Designing a minibinder for a head decoration protein

The target is a head decoration protein from Oscillospiraceae: MSKNLMNKVGECGQDNLIARLFPRALTVGVKIVAGAGKLERGTVLSRKPDGTCEVMDTGGTPAYILADPVDASGGDAVAAVAYRSGNFNPNAVIVASDYTLTAADKDTLRKYDIVFTNMMAE

The starting design is a minibinder of 70 residues: SLYMIVLRRAIREIRNNPDLSLYDVGQKVLRYLKKLAPNLSEQTYGKMLEDIYYTAKGLVENGEYGEYDQ

Predicted structure:
């Protein structure tokens, strides 16, 4: 029985975003900056100094992976659900156009217990 | 029991490595599990590691680990 903490792991079992059960995929509420557009599940989010989040891009500080799609096209920041930890498929995450997560970005994410494993592992 | 042996190790690793990430501590525990039981599937290792690590973490956070340090 996996009732400890009641945090969900592999909740969306039909996609390939969550690669492994460890670290446990834990969610938190975050706020997405106004005007960020429509964001899909698996979007890597950077945290801004003001506490809002945007799509990970050059110079950002990555902190979360978006759990549920959200439409942040309007003039106000919007609430969203994001993973604060977990083990994800690096081929299923989304960052800004022409950006690729660096080793430093992955080191930063690892400090938040967000890691990547290829889904082809046995 | 294998579970209890690895659980005791996980408690020790969590307590002894407060500055390591959860993932890095977990990898230490996983390496130990693989040494003791080298012929399990990666799926089984993942399930065992998830269960053991978070059980150990809860025991450490609650101060309930004394009987496992014996």
């Amino acid at each position: 029985m996996s009732k400890n903490l009641m945090n969900k792991v592999g909740e969306c079992g039909q996609d390939n975003l969550i690669a492994r059960l460890f670290p446990r995929a834990l969610t938190v509420g975050v706020k997405i900056v106004a005007g960020a557009g429509k964001l899909e599940r698996g979007t890597v989010l950077s945290r801004k100094p003001d506490g809002t989040c945007e799509v990970m891009d050059t110079g950002g500080t990555p902190a979360y992976i978006l759990a549920d799609p959200v439409d942040a096209s309007g003039g106000d920041a919007v609430a969203a659900v994001a993973y604060r930890s977990g083990n994800f498929n690096p081929n299923a995450v989304i960052v800004a156009s022409d950006y690729t997560l660096t080793a430093a970005d992955k080191d930063t994410l690892r400090k938040y217990d967000i890691v990547f494993t290829n889904m082809m592992a046995e | 029991s294998l579970y209890m042996i690895v659980l005791r190790r996980a408690i020790r690793e969590i307590r002894n490595n407060p500055d390591l990430s959860l993932y890095d501590v977990g990898q230490k525990v996983l390496r130990y599990l693989k040494k003791l039981a080298p012929n399990l599937s990666e799926q089984t290792y993942g399930k065992m590691l998830e269960d053991i690590y978070y059980t150990a973490k809860g025991l450490v956070e609650n101060g309930e680990y004394g009987e496992y340090d014996q």

The site includes a target loop carrying Leu21, Phe22, Pro23 and Arg24, along with Arg110 in a helix, Asp113 in another loop and Val115 in a strand. At the start, binder Ser21 rests against target Arg110. In the binder's second helix, Leu22 meets target Phe22, Pro23 and Asp113, while Tyr23 meets target Val115. From its third helix, Leu49, Tyr53 and Tyr54 gather around target Phe22, and Glu50 pairs with target Arg24.

The structures and the effects on binding described here are a prediction model's estimates, presumably sensible but never measured. Each design makes one swap in the parent sequence, meaning the best design so far.

What happens with Ser21Pro, in the binder loop just before the second helix?

Result: The design scores far above the parent sequence. Proline lies against target Arg110 as serine did, and binder Tyr23 gains a contact with target Phe22. Because its ring restricts the backbone, proline may steady the entrance to the helix and help position the residues that follow. Pro21 is carried forward.

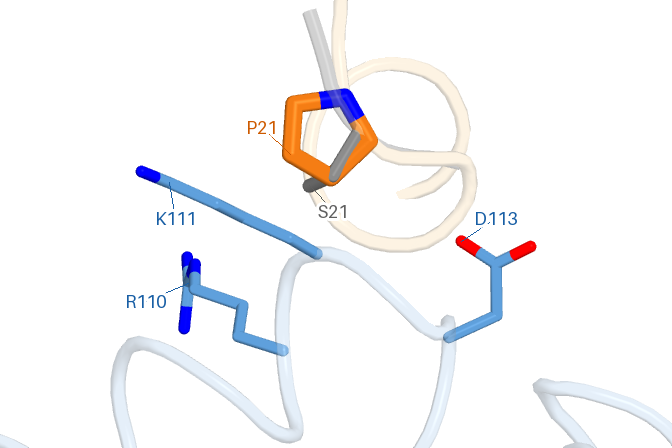
Ser21Pro, with the old side chain in gray, the new one in orange, and target Arg110, Lys111 and Asp113 in blue. Each close-up shows one of several predicted models, with close polar atoms joined by dashes; the text goes by what most predictions agree on, which may be fewer bonds.

How does Asp24Asn, which removes a charge from the binder's second helix, fare?

Result: It scores below the parent sequence. Aspartate forms a salt bridge with target Arg110, whereas asparagine only grazes that residue. The two side chains are nearly the same size, which points to the missing negative charge as the cause. The binder keeps Asp24.

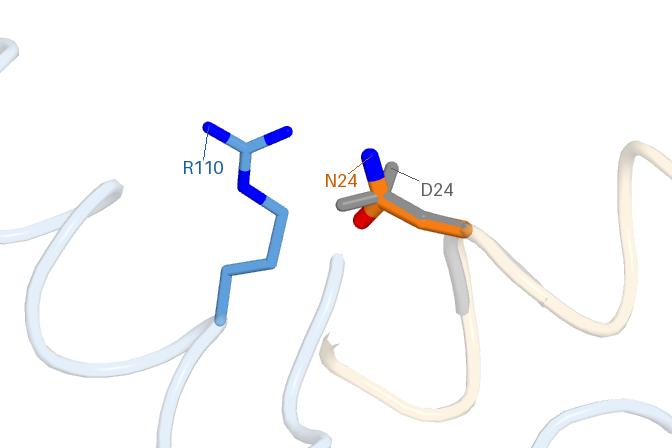
Asp24Asn beside target Arg110, with the old binder overlaid on the new pose.

What does Tyr23Phe do, one position earlier in that helix?

Result: The design scores about level with the parent sequence. Either ring sits against target Phe22, Pro23, Arg110 and Val115. Phenylalanine is tyrosine without the hydroxyl, so that group seems to contribute little here. With nothing gained, binder Tyr23 stays.

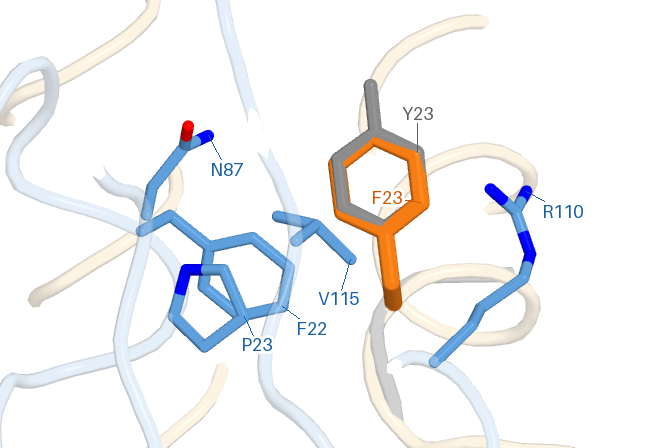
Tyr23Phe among target Phe22, Pro23, Asn87, Arg110 and Val115.

What about Leu49Trp, in the binder's third helix?

Result: This swap scores far below the parent sequence and is dropped. Leucine nestles against target Phe22, but the tryptophan design cannot be placed reliably on the target, so its contacts are unknown. One possibility is that the double ring is too bulky for the space.

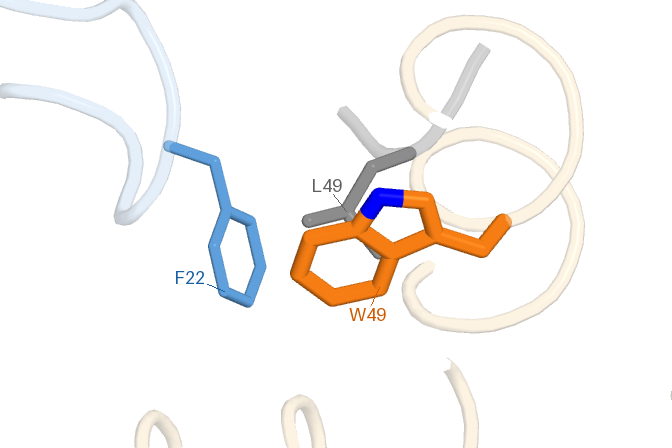
Leu49Trp next to target Phe22.

Back in the binder's second helix, what comes of Leu22His?

Result: The histidine design scores below the parent sequence. Leucine touches target Phe22, Pro23 and Asp113, and its backbone hydrogen bonds to that aspartate. Histidine keeps the Asp113 contacts and adds a side-chain hydrogen bond there, while the backbone of binder Tyr23 also bonds to it. However, histidine no longer touches target Phe22 or Pro23. In this parent, the new polar contacts apparently do not make up for what leucine provides, so binder Leu22 remains.

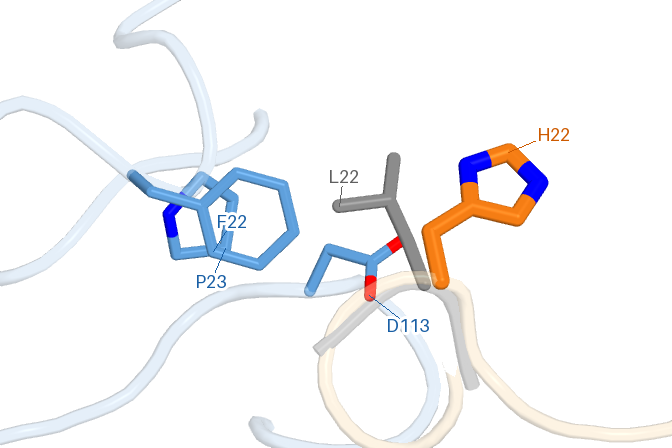
Leu22His with target Phe22, Pro23 and Asp113.

How does the binder respond to a smaller side chain at position 49, with Leu49Val?

Result: It scores far below the parent sequence, and the swap is discarded. Valine still touches target Phe22, so the contacts alone do not explain the drop. Being shorter and branched close to the backbone, valine may fill the space less well, and it is generally less comfortable in a helix than leucine.

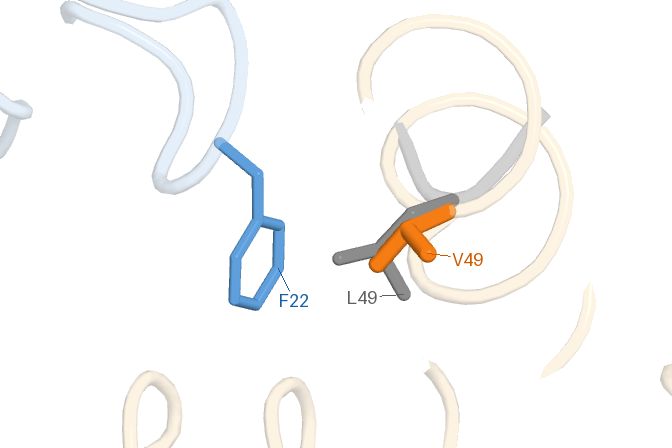
Leu49Val next to target Phe22.

And what does a single aromatic ring do there, with Leu49Phe?

Result: The design scores far below the parent sequence. A ring might in principle stack on target Phe22, where leucine rests, but no dependable arrangement of the complex emerges. Larger and smaller hydrophobic replacements have now both fallen short, suggesting that this spot depends on leucine's particular shape. Binder Leu49 is retained.

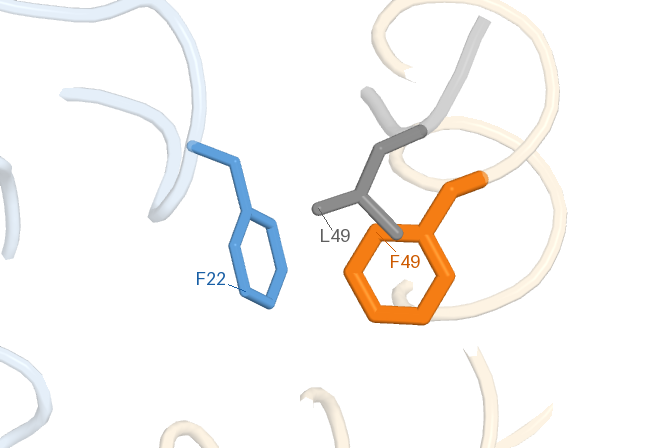
Leu49Phe next to target Phe22.

What is the effect of Tyr53Phe, a turn further along the binder's third helix?

Result: This one scores above the parent sequence. Both rings lean on target Phe22, and elsewhere binder Leu22 loses touch with target Phe22 and Pro23, so the contacts offer no clear reason for the gain. Perhaps a ring without a polar hydroxyl is easier to bury in this hydrophobic patch. Phe53 joins Pro21 in the parent sequence.

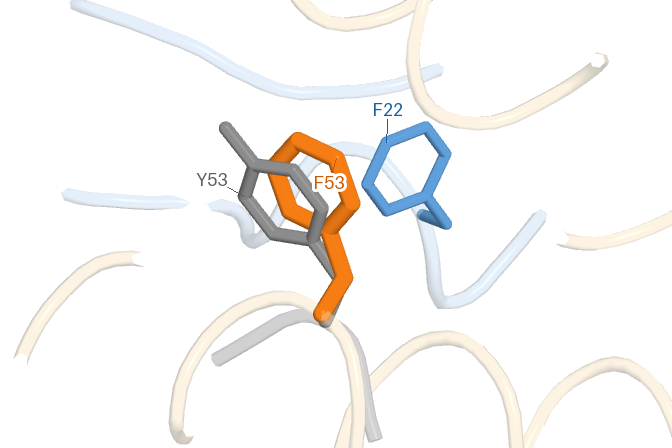
Tyr53Phe beside target Phe22.

What if that same binder position becomes acidic, with Phe53Asp?

Result: The swap scores far below the parent sequence. Phenylalanine lies against target Phe22, while the aspartate design has no trustworthy placement on the target. A short, charged side chain is costly to shield from water and probably a poor partner for an aromatic ring. The binder keeps Phe53.

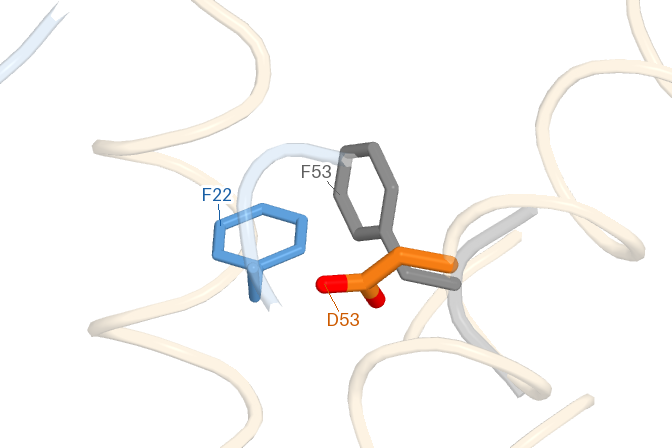
Phe53Asp near target Phe22, with the variant overlaid on the earlier design's pose.

How does Glu50Tyr, also in the binder's third helix, turn out?

Result: It scores far below the parent sequence. Glutamate rests on target Leu21 and forms a salt bridge with target Arg24. Tyrosine touches both residues but has no charge to offer the arginine. Contact alone seems unable to replace that pairing, and binder Glu50 stays.

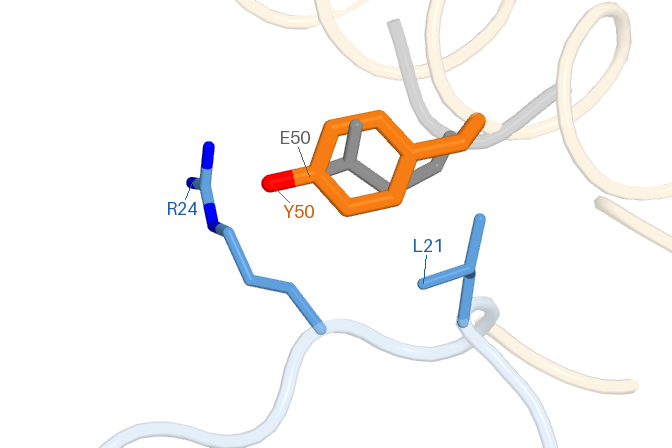
Glu50Tyr with target Leu21 and Arg24.

What does Gly46Glu do, a turn earlier in the same helix?

Result: The design scores above the parent sequence. Glycine, which has no side chain, hardly reaches target Leu21. Glutamate lies against target Arg20 and Leu21 and hydrogen bonds to the backbone of that leucine. This wider contact with the loop probably helps, and glutamate also favors a helix more than glycine does. Glu46 is carried forward with Pro21 and Phe53.

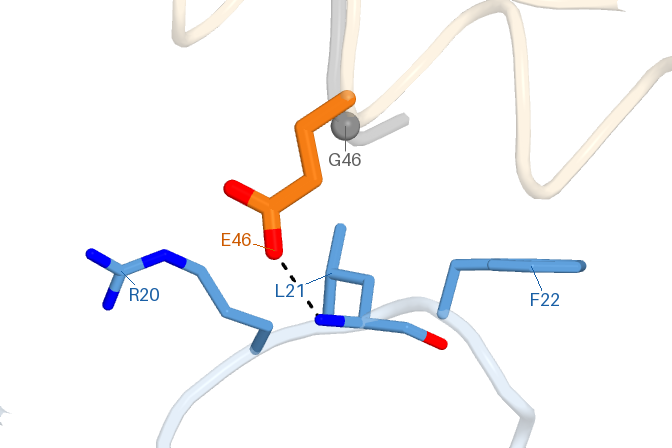
Gly46Glu with target Arg20, Leu21 and Phe22.

What happens with Leu22Asp in the binder's second helix?

Result: The two designs score about the same. Leucine, which in this parent contacts only target Asp113, gives way to an aspartate that keeps both the packing and the backbone hydrogen bond. The swap brings two negative charges close together, and binder Pro21 loses its contact with target Arg110, but the backbone of binder Tyr23 gains a hydrogen bond to target Asp113. These changes may roughly cancel. The parent sequence keeps Leu22.

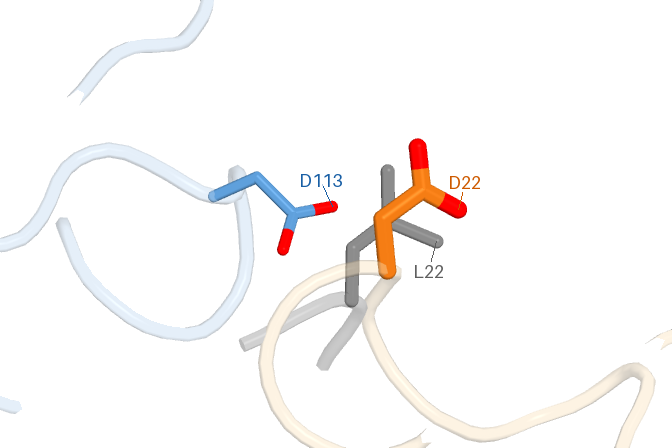
Leu22Asp beside target Asp113.

What follows from reversing a charge in the binder's third helix, with Lys47Glu?

Result: The design scores on a par with the parent sequence. Lysine and glutamate each just brush target Leu21. The position appears to lie at the rim of the interface, where the sign of the charge matters little. The swap is not adopted.

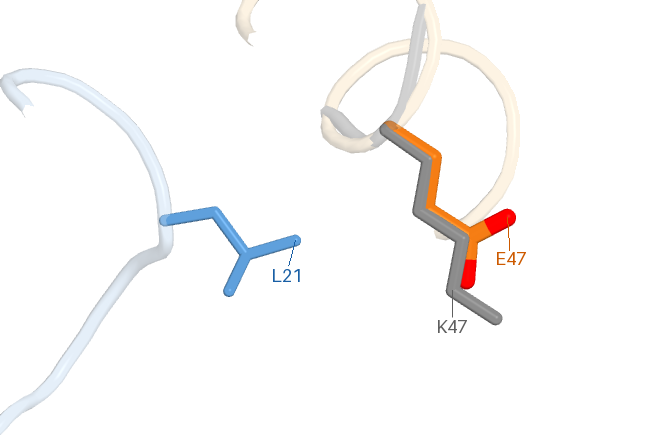
Lys47Glu near target Leu21, with the old binder overlaid on the new pose.

How does Tyr23Asp fare in the binder's second helix?

Result: It scores far below the parent sequence and is set aside. Tyrosine spans target Phe22, Pro23, Arg110 and Val115. With aspartate, the binder shifts on the target and the new side chain makes only glancing contact with target Leu21. Since phenylalanine was tolerated here, the likely loss is the broad ring that links the two sides of the site.

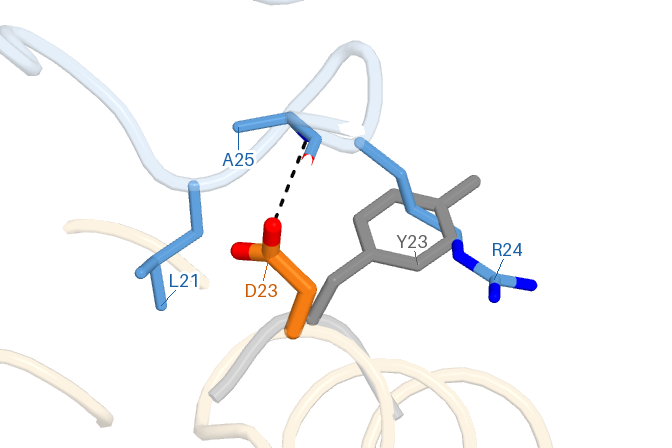
Tyr23Asp with target Leu21, Arg24 and Ala25, the old binder overlaid on the new pose.

And the longer acid at that binder position, Tyr23Glu?

Result: This design also scores far below the parent sequence. The prediction cannot settle on where it sits, so there are no new contacts to compare with those of tyrosine. An extra carbon seems to leave an acid no better able to stand in for the ring. Binder Tyr23 remains.

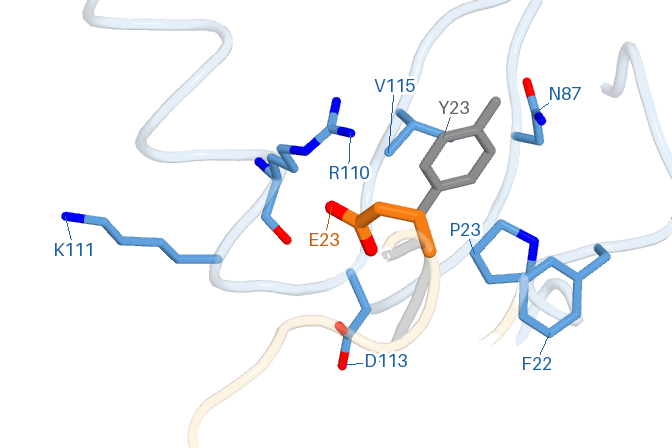
Tyr23Glu overlaid on the earlier design's pose, among target residues including Phe22, Pro23, Arg110 and Val115.

What comes of Tyr54Ile, in the binder's third helix?

Result: The swap scores far below the parent sequence. Tyrosine lies along target Phe22, Pro23 and Arg24 and hydrogen bonds to the backbone of that arginine. Isoleucine keeps only the packing against target Arg24. Elsewhere, binder Glu50 gains packing on the same residue, and salt bridges appear from binder Glu46 to target Arg20 and from binder Lys57 to target Asp113. These additions apparently cannot replace the ring and its hydrogen bond, so binder Tyr54 stays.

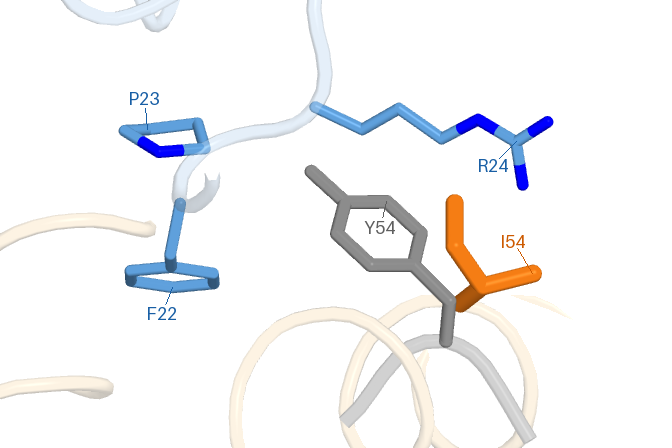
Tyr54Ile with target Phe22, Pro23 and Arg24.

What does Pro21Glu do in the binder's loop?

Result: It scores far below the parent sequence, which keeps Pro21. Proline rests against target Arg110. Glutamate could in principle pair with that arginine, but the design has no reliable predicted placement. With serine also far behind proline, the rigid backbone or compact ring may be what matters here.

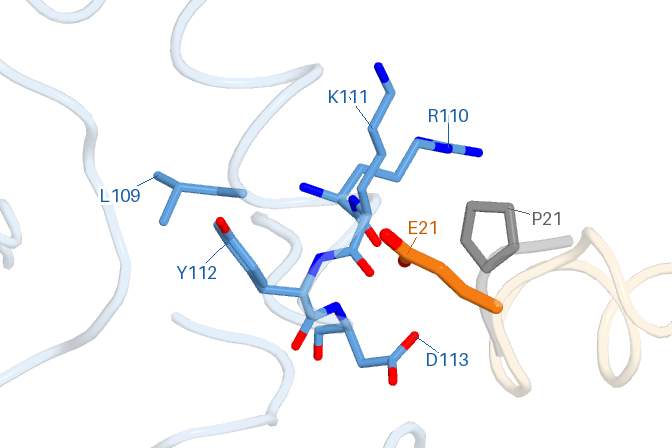
Pro21Glu overlaid on the earlier design's pose, near target residues including Arg110, Lys111 and Asp113.

The best design overall carries Ser21Pro, Gly46Glu and Tyr53Phe. It scores far above the starting design, and its interface is predicted with confidence.

Its sequence is: SLYMIVLRRAIREIRNNPDLPLYDVGQKVLRYLKKLAPNLSEQTYEKMLEDIFYTAKGLVENGEYGEYDQ

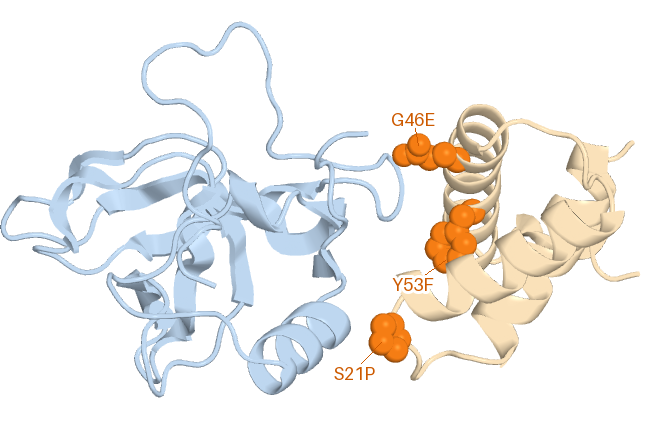
The whole final complex, with the target in pale blue, the binder in pale orange and the side chains changed from the start as orange spheres.

For this target, the predictions favor a binder that surrounds target Phe22 with well-fitted hydrophobic side chains. On the binder, that means tyrosine or phenylalanine at position 23, leucine at 49, phenylalanine in preference to tyrosine at 53, and tyrosine at 54, where it also hydrogen bonds to the target backbone.

Around that core, they favor proline at binder position 21 and acids with specific partners: Asp24 for target Arg110, Glu50 for target Arg24, and Glu46 against target Arg20 and Leu21. Binder position 47 accepts either charge. Position 22 keeps its backbone hydrogen bond to target Asp113 with every side chain tried, and it tolerates aspartate, although histidine scores lower.

The changes to avoid are acids in place of the binder's rings at 23 and 53, aromatic rings or valine at 49, isoleucine at 54, glutamate at 21, and the loss of the salt bridge at 24 or 50. In these predictions, extra polar contacts at the edge do not rescue a design that gives up its fit around target Phe22.